# Shaping a minibinder interface on rubrerythrin

The target is rubrerythrin from Bacteroidales.

Target sequence: MTHLSVSEERRNGVSQRGKYREELLRSQQGELDAVLMYQRLAKVVKTDKEREAFLQLAKEEGRHASVFHAYTQKALKPKKTMARIMPILYCLLGKKRLYKMIAKGEYDAAVGYEHLIADFPEVESVKNDEKRHGDIVSGLL

Starting binder sequence: MEEFEIDGQKFTATYFEHPDNNVALVLYTDADGEPDAVMFNYRDPETASEEVRALLEEFVAEQ

Predicted starting complex, target first:
Amino acid sequence: MTHLSVSEERRNGVSQRGKYREELLRSQQGELDAVLMYQRLAKVVKTDKEREAFLQLAKEEGRHASVFHAYTQKALKPKKTMARIMPILYCLLGKKRLYKMIAKGEYDAAVGYEHLIADFPEVESVKNDEKRHGDIVSGLL
Amino acid sequence: MEEFEIDGQKFTATYFEHPDNNVALVLYTDADGEPDAVMFNYRDPETASEEVRALLEEFVAEQ
């Protein structure tokens, strides 16, 4: 097996590597955007306990972004959309509804990362953190 | 965690070591007063501070 046909080379080289790379880049972007989101939430919450929790979560989302960044080796610029929306949602929904939405997002991320761990072992710590993050945000209620 | 000051602006760097590639997260406040971040690869934990300062100076100069 010294070479693949042109069709096999295109299928093997594009679909599999492109799928994982695109998913890793989306995960990297999401974690990086979450850094700014939690920093903005920390500025609007009403207790020091909540502020300190969200600042710590921002740092941990930075670690998660760095795990994906180490795999993709591509610098991404954080998108500020979620960070700008979160203070507005805090005012409109109140913390009970908002923290439940955030916690659900963290739990969903933990589930979604599971299949990456076999190929990308460092993602396991990210998955475990996302579950813990859901518990932390829920615990602020 | 390490603080830098470049042209009067404060930057806070956190260093992460990974098996093949090291990454620094740098947090700062943008010109609009909003939280912002930039990330850099660095090669050696023993020189991480020097590497990241140099990269930050280039980043600031390009802004």

Every structure described here, and every gain, loss or lack of change in binding, is a computed estimate rather than a measurement.

## The binder's strands and loop

The first design makes two edits to the starting binder, H18F in strand 2 and N41T in strand 4. Together they shift predicted binding very unfavorably. In the starting binder, H18 hydrogen-bonds to target S66 and rests against target S66, V67 and A70, while N41 hydrogen-bonds to target H69. Phenylalanine keeps a ring but lacks histidine's hydrogen-bonding nitrogens, and threonine has a shorter reach than asparagine. Either could matter, but the variant cannot be placed reliably on the target, so its contacts are unknown. The starting binder remains the parent sequence, meaning the best design so far and the one that receives the next edits.

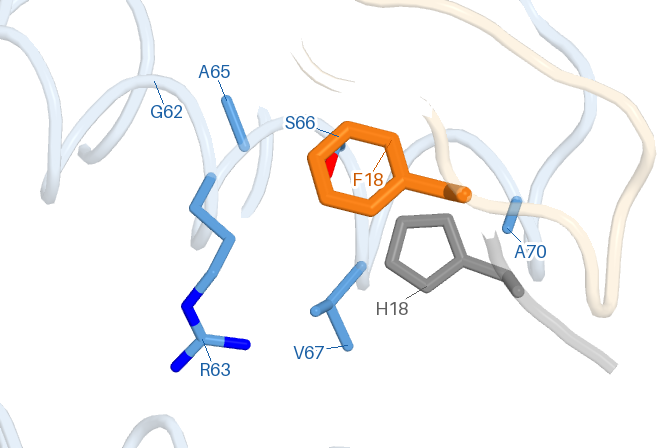
H18F, with the variant laid onto the earlier pose, showing the old side chain in gray, the new one in orange, and target G62, R63, A65, S66, V67 and A70 in blue. The close-ups each come from a single predicted structure, whose polar contacts are dashed; the description keeps to bonds found in a majority of the models.

Should the binder carry D20V, L25F, V38R and M39L, its affinity is predicted to rise. In the loop, D20 has no lasting partner, whereas V20 lies against target Y71. In strand 3, L25 only grazes target G62, but the larger F25 covers both G62 and target V35. Glycine has no side chain, so it leaves room on a helix for a ring. In strand 4, L39 keeps methionine's contacts with target L32, A65 and S66 and adds H69, while R38 gains contact with target K77, although both are positive. Added nonpolar contact plausibly outweighs that repulsion and binder F16's lost contact with target G62, but no single edit can take the credit. All four enter the parent sequence.

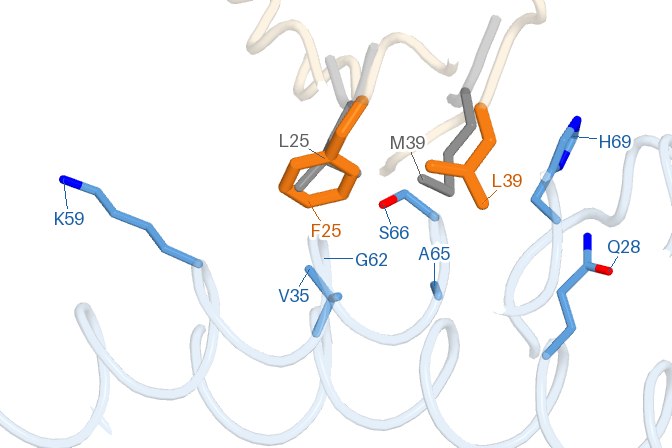
M39L and L25F beside target V35, G62, A65, S66 and H69.

If the binder is given P19T, it is expected to bind better. Proline at this loop position already touches target E122. Threonine keeps that contact and adds a hydrogen bond from its backbone, and neighboring binder V20 now also reaches target A70. Proline has no backbone NH to donate, so the benefit may come from restoring that group more than from threonine's side chain. P19T is carried forward.

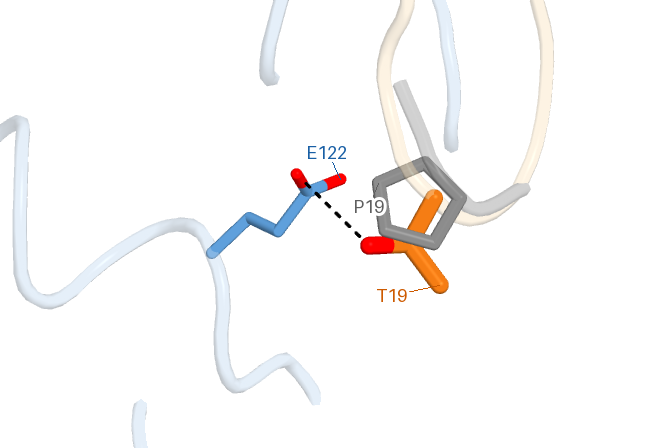
P19T next to target E122.

## Against the target helix around S66 and H69

N41D, when placed in the parent sequence, leaves predicted binding about where it was. Aspartate resembles asparagine in shape and keeps the hydrogen bond to target H69, which may explain the tolerance. Elsewhere, binder P35 gains contact with target R40, while binder N21 loses its bond to target A70 and its contact with Q73. The edit is not kept.

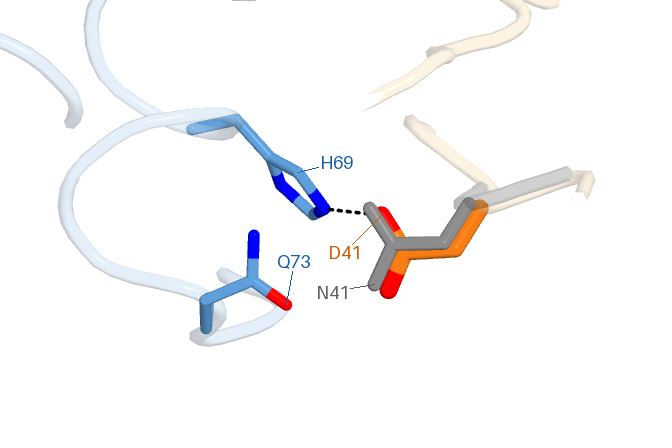
N41D with target H69 and Q73.

Should the binder carry H18Y, V23W, F25L and E34R, its computed affinity falls steeply. Y18 holds none of histidine's contacts, and the binder's loop loses both its backbone bond to target E122 and its contact with target Y71. In strand 3, bulky W23 still meets target S66 and H69 but no longer A70. In strand 4, E34R turns a salt bridge with target R84 into a pairing of like charges. L25 touches the same residues as F25. With several plausible causes, the loss cannot be assigned to one edit, and the parent sequence stands.

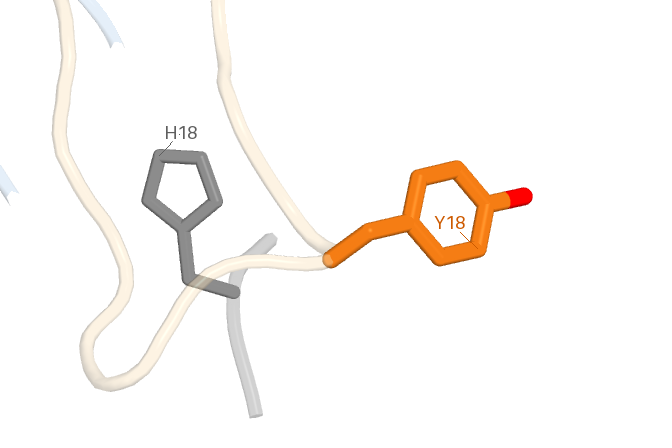
H18Y, with the old binder laid onto the new pose and no target residue near enough to draw.

Given H18W, L27H, R38W and L39T, the binder is expected to bind worse. Tryptophan has a ring NH, and W18 keeps a hydrogen bond to target S66 while spreading over target R63, V67, A70 and E122. T39 gains a bond to target H69 but gives up leucine's contacts with target L32 and A65. H27, in strand 3, only brushes target Q39, and W38 leans on target K77 without the charge conflict. Binder E34 and P35 also engage target R40. Lost nonpolar contact at 39 or extra bulk at 18 may outweigh these gains. None of the edits is kept.

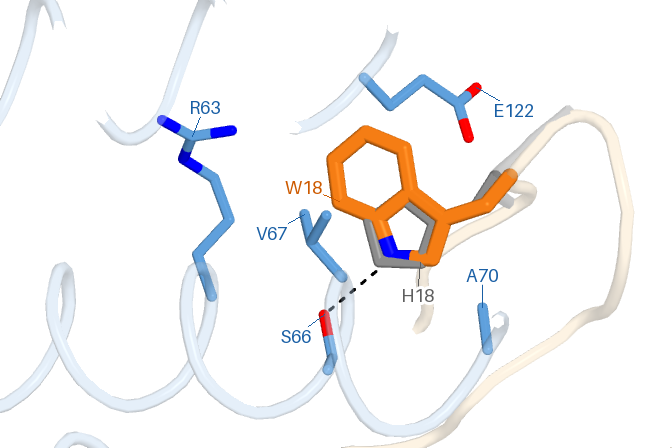
H18W among target R63, S66, V67, A70 and E122.

Placing N21H and R38Q in the parent sequence leaves modelled binding essentially unchanged. H21, in strand 3, still lies against target A70 and Q73 but lacks asparagine's bond to the A70 backbone. Q38 gives up both the repulsion and the contact with target K77, merely skimming target A75, and binder L39 loses touch with target S66. These changes may be small or may cancel. The parent sequence stays as it is.

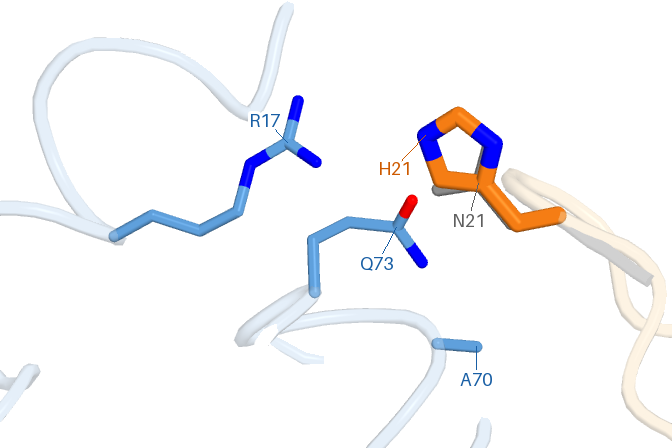
N21H near target R17, A70 and Q73.

Should the binder carry H18G alone, its predicted affinity drops sharply, and no dependable bound arrangement emerges. Glycine removes the ring that bonds to target S66 and covers V67 and A70, and its flexibility also tends to destabilize strands. Because this edit comes by itself, it shows that the prediction depends heavily on position 18, although it cannot separate lost contacts from a loosened strand. H18 stays.

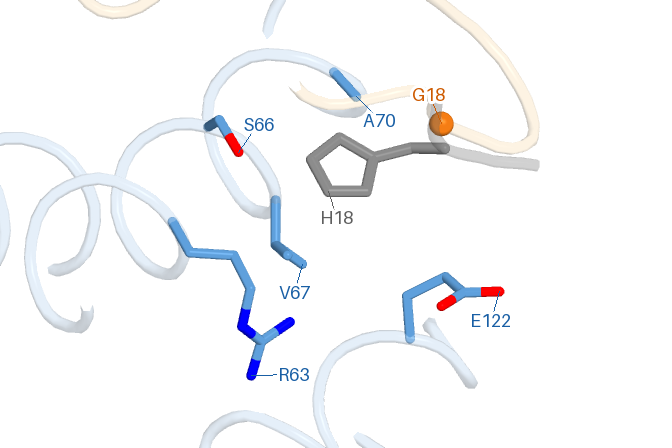
H18G with target R63, S66, V67, A70 and E122.

If the binder is given F16N and N21S, it is predicted to bind much as before. In strand 2, F16 lies on target R63 and S66, whereas N16 reaches only S66. The small S21 keeps the hydrogen bond to the backbone of target A70 and forms one to target Q73, in place of asparagine's broader contact. A gain at one site could be hiding a loss at the other, so neither edit is shown to be neutral alone. Neither is adopted.

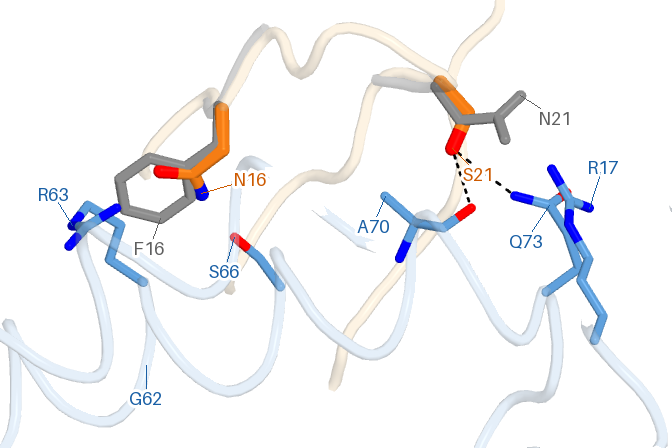
N21S and F16N with target R63, S66, A70 and Q73.

## The target's lysines and the neighboring helix face

D36M and R38L, placed together in strand 4 of the parent sequence, shift predicted binding unfavorably. D36 forms a salt bridge with target K80. M36 can lie against target P78 and K80 but offers no opposite charge, and L38 loses contact with target K77 without finding another partner. Binder E34 picks up a salt bridge to K80, apparently without making up the difference. This lysine-rich stretch seems to suit an acid at 36, though the paired edits leave that uncertain. Both are dropped.

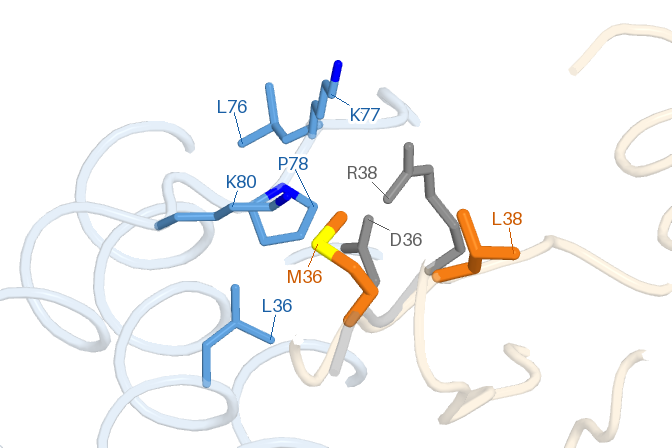
D36M and R38L beside target L76, K77, P78 and K80.

With V23L, the binder's affinity is predicted to fall. Leucine touches the same target residues as valine, namely S66, H69 and A70, so the differences lie with its neighbors. Binder F16 loses target S66, and binder N21 loses its bond to target A70 and its contact with Q73. A reasonable inference is that the longer side chain props the sheet away from the helix. The parent sequence keeps valine.

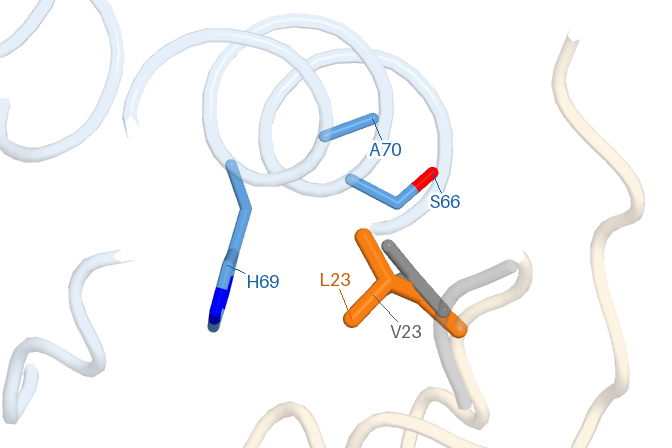
V23L against target S66, H69 and A70.

If the binder is given D30E, it is expected to bind no differently. Both acids at this strand 3 position form a salt bridge with target K80, whose flexible side chain can probably accommodate the extra length. A new backbone hydrogen bond from binder G33 to target K43, and contact between binder P35 and target R40, bring no evident benefit. D30 is retained.

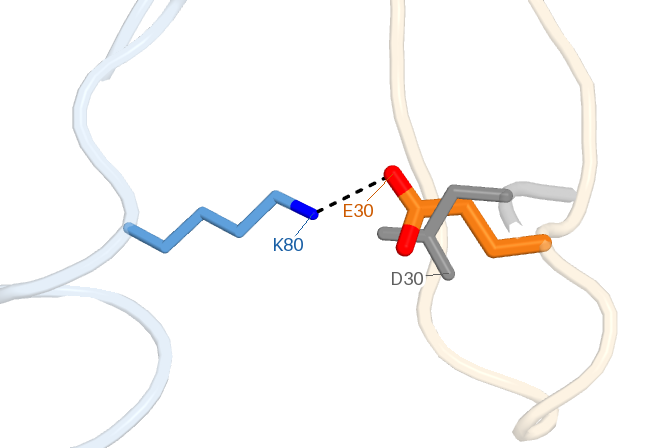
D30E with target K80.

H18G and L39N, when placed in the parent sequence, shift computed binding strongly for the worse. G18 makes no lasting contact, and adjacent T19 loses its backbone bond to target E122. N39 hydrogen-bonds to target S66 and H69 but abandons the nonpolar target residues L32 and A65. Polar groups must shed water to form such bonds, so these are not automatically a gain. Since H18G is already very damaging alone, the effect of L39N cannot be read here. The design is set aside.

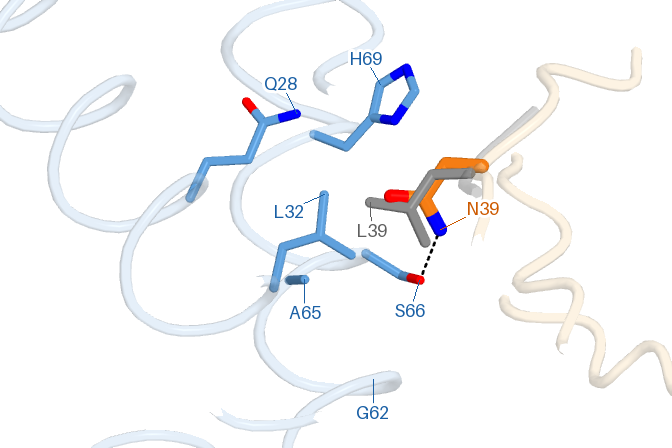
L39N among target L32, A65, S66 and H69.

Should the binder carry V23L, L27I, P35A and D36R, its modelled affinity falls a long way, and its position on the target is too uncertain to give new contacts. In the parent sequence, L27 and strand 4's P35 touch the target only lightly, while V23 sits against the helix and D36 pairs with target K80. V23L is unfavorable alone, and arginine at 36 would replace attraction to K80 with repulsion. These are the likeliest suspects, and all four edits are left behind.

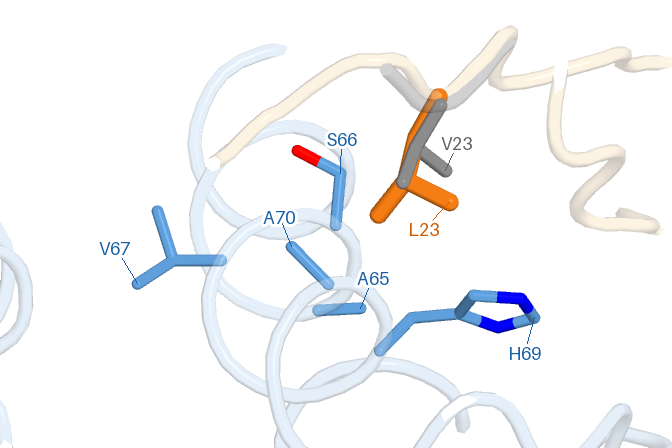
V23L, with the variant laid onto the earlier pose, beside target A65, S66, V67, H69 and A70.

## Along the target from K59 to Q73

If the binder is given N21A and L27M, it is predicted to bind better. A21 keeps contact with target A70 but gives up the backbone hydrogen bond and the contact with target Q73. M27 grazes target V35 and Q39, as leucine does, and just reaches target K59. Binder P35 gains contact with target R40, but that also happens in designs that do not improve. The contacts do not readily explain this result, and neither edit is tested alone. Both join the parent sequence.

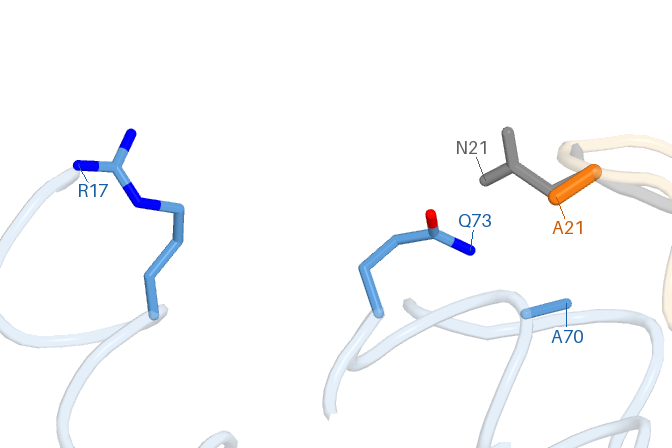
N21A near target R17, A70 and Q73.

D30E, placed in this updated parent sequence, again leaves predicted binding where it was. Glutamate preserves aspartate's salt bridge to target K80, supporting the idea that the length of this acid matters little. The edit is not taken up.

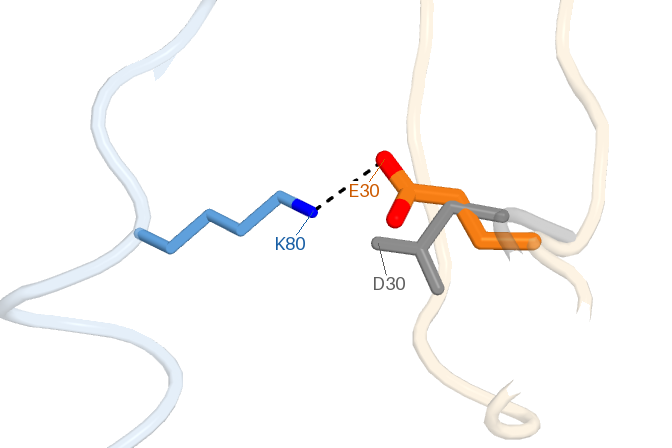
D30E beside target K80.

Should the binder carry F16M, its affinity is expected to fall. Methionine remains against target R63 but loses target S66, and a flexible chain may cover this helix surface less well than a flat ring. Recall that asparagine here, alongside N21S, keeps the S66 contact with no net predicted cost. Reaching S66 may therefore matter more than being hydrophobic. F16 stays.

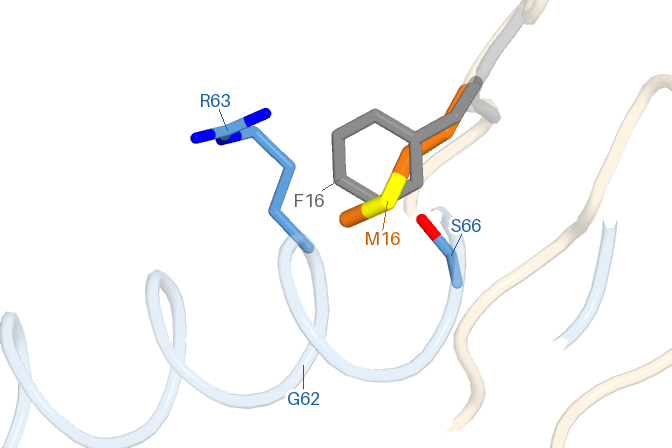
F16M with target G62, R63 and S66.

Given F16K, F25Q, A37P and L39I, the binder is predicted to bind far worse, with no trustworthy placement on the target. Any explanation must come from the old contacts. K16 would bring a positive charge near target R63, and Q25 would remove the ring lying over target V35 and G62. A37 only lightly touches target L32, V35, L36 and P78, but proline there could distort strand 4, which also presents the reshaped side chain at 39. These effects cannot be separated, and none of the edits is kept.

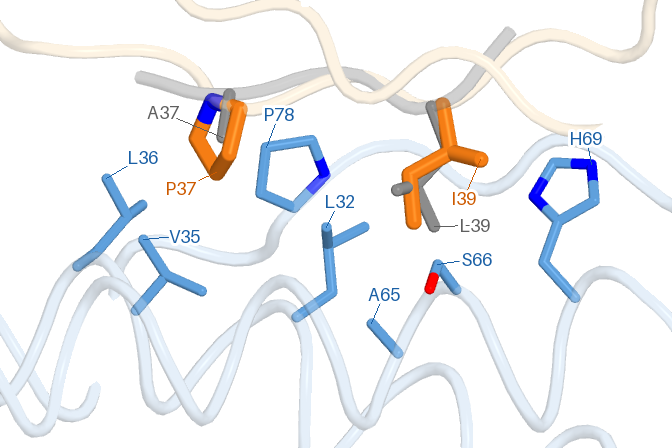
L39I and A37P with target L32, V35, L36, A65, S66, H69 and P78.

N41D, when placed in the current parent sequence, leaves computed binding about the same. N41 now hydrogen-bonds to target H69 and Q73, and aspartate keeps both partners. As before, the site appears to accept either a neutral or a charged group of this shape. N41 is retained.

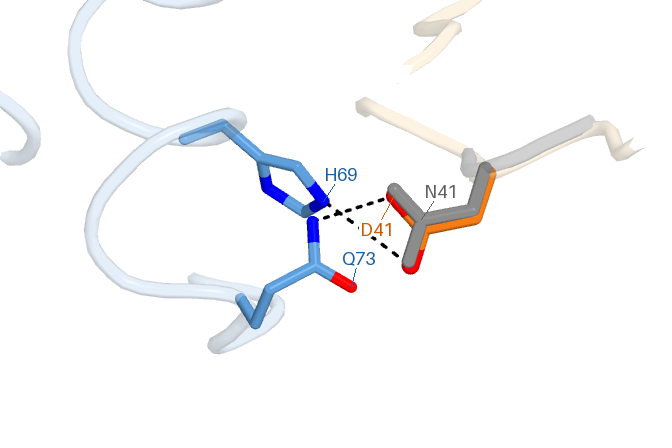
N41D beside target H69 and Q73.

## The whole interface

The best design overall carries P19T, D20V, N21A, L25F, L27M, V38R and M39L. It is predicted to bind far better than the starting binder, and its interface is modelled with confidence.

Final binder sequence: MEEFEIDGQKFTATYFEHTVANVAFVMYTDADGEPDARLFNYRDPETASEEVRALLEEFVAEQ

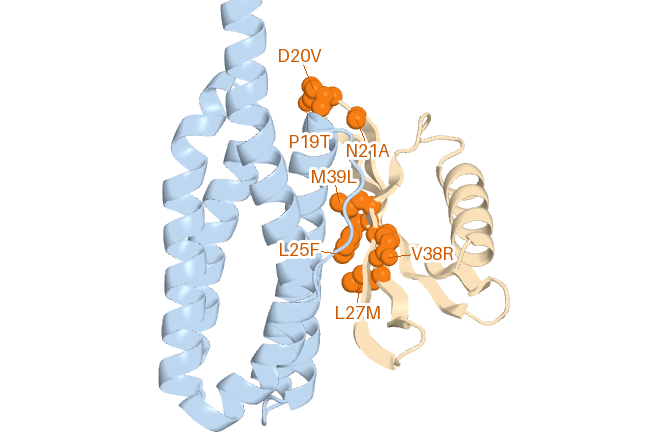
The final complex, with the target in pale blue, the binder in pale orange and the side chains that differ from the start as orange spheres.

The predictions favor a binder whose sheet fits closely against the target helix from G62 to Y71. Histidine at binder position 18 supplies both a ring and a hydrogen bond to target S66, and every design that replaces it fares worse. Nearby, the binder does better with compact valine than leucine at 23, and with phenylalanine than methionine at 16. In its loop, threonine at 19 is preferred to proline, probably because its backbone can bond to target E122.

Nonpolar V20, F25 and L39 on the binder are favored as part of a group that includes R38, and A21 and M27 as a pair, so their individual worth is unresolved. The predictions also support keeping acids at binder positions 30 and 36, facing target K80. Either acid serves at 30, and either asparagine or aspartate serves at 41, facing target H69.

The clearest things to avoid in the binder are removing H18, enlarging V23 and losing the contact between position 16 and target S66. Combined edits also argue, less directly, against positive charges at 34 or 36, polar side chains at 25 or 39, and proline at 37.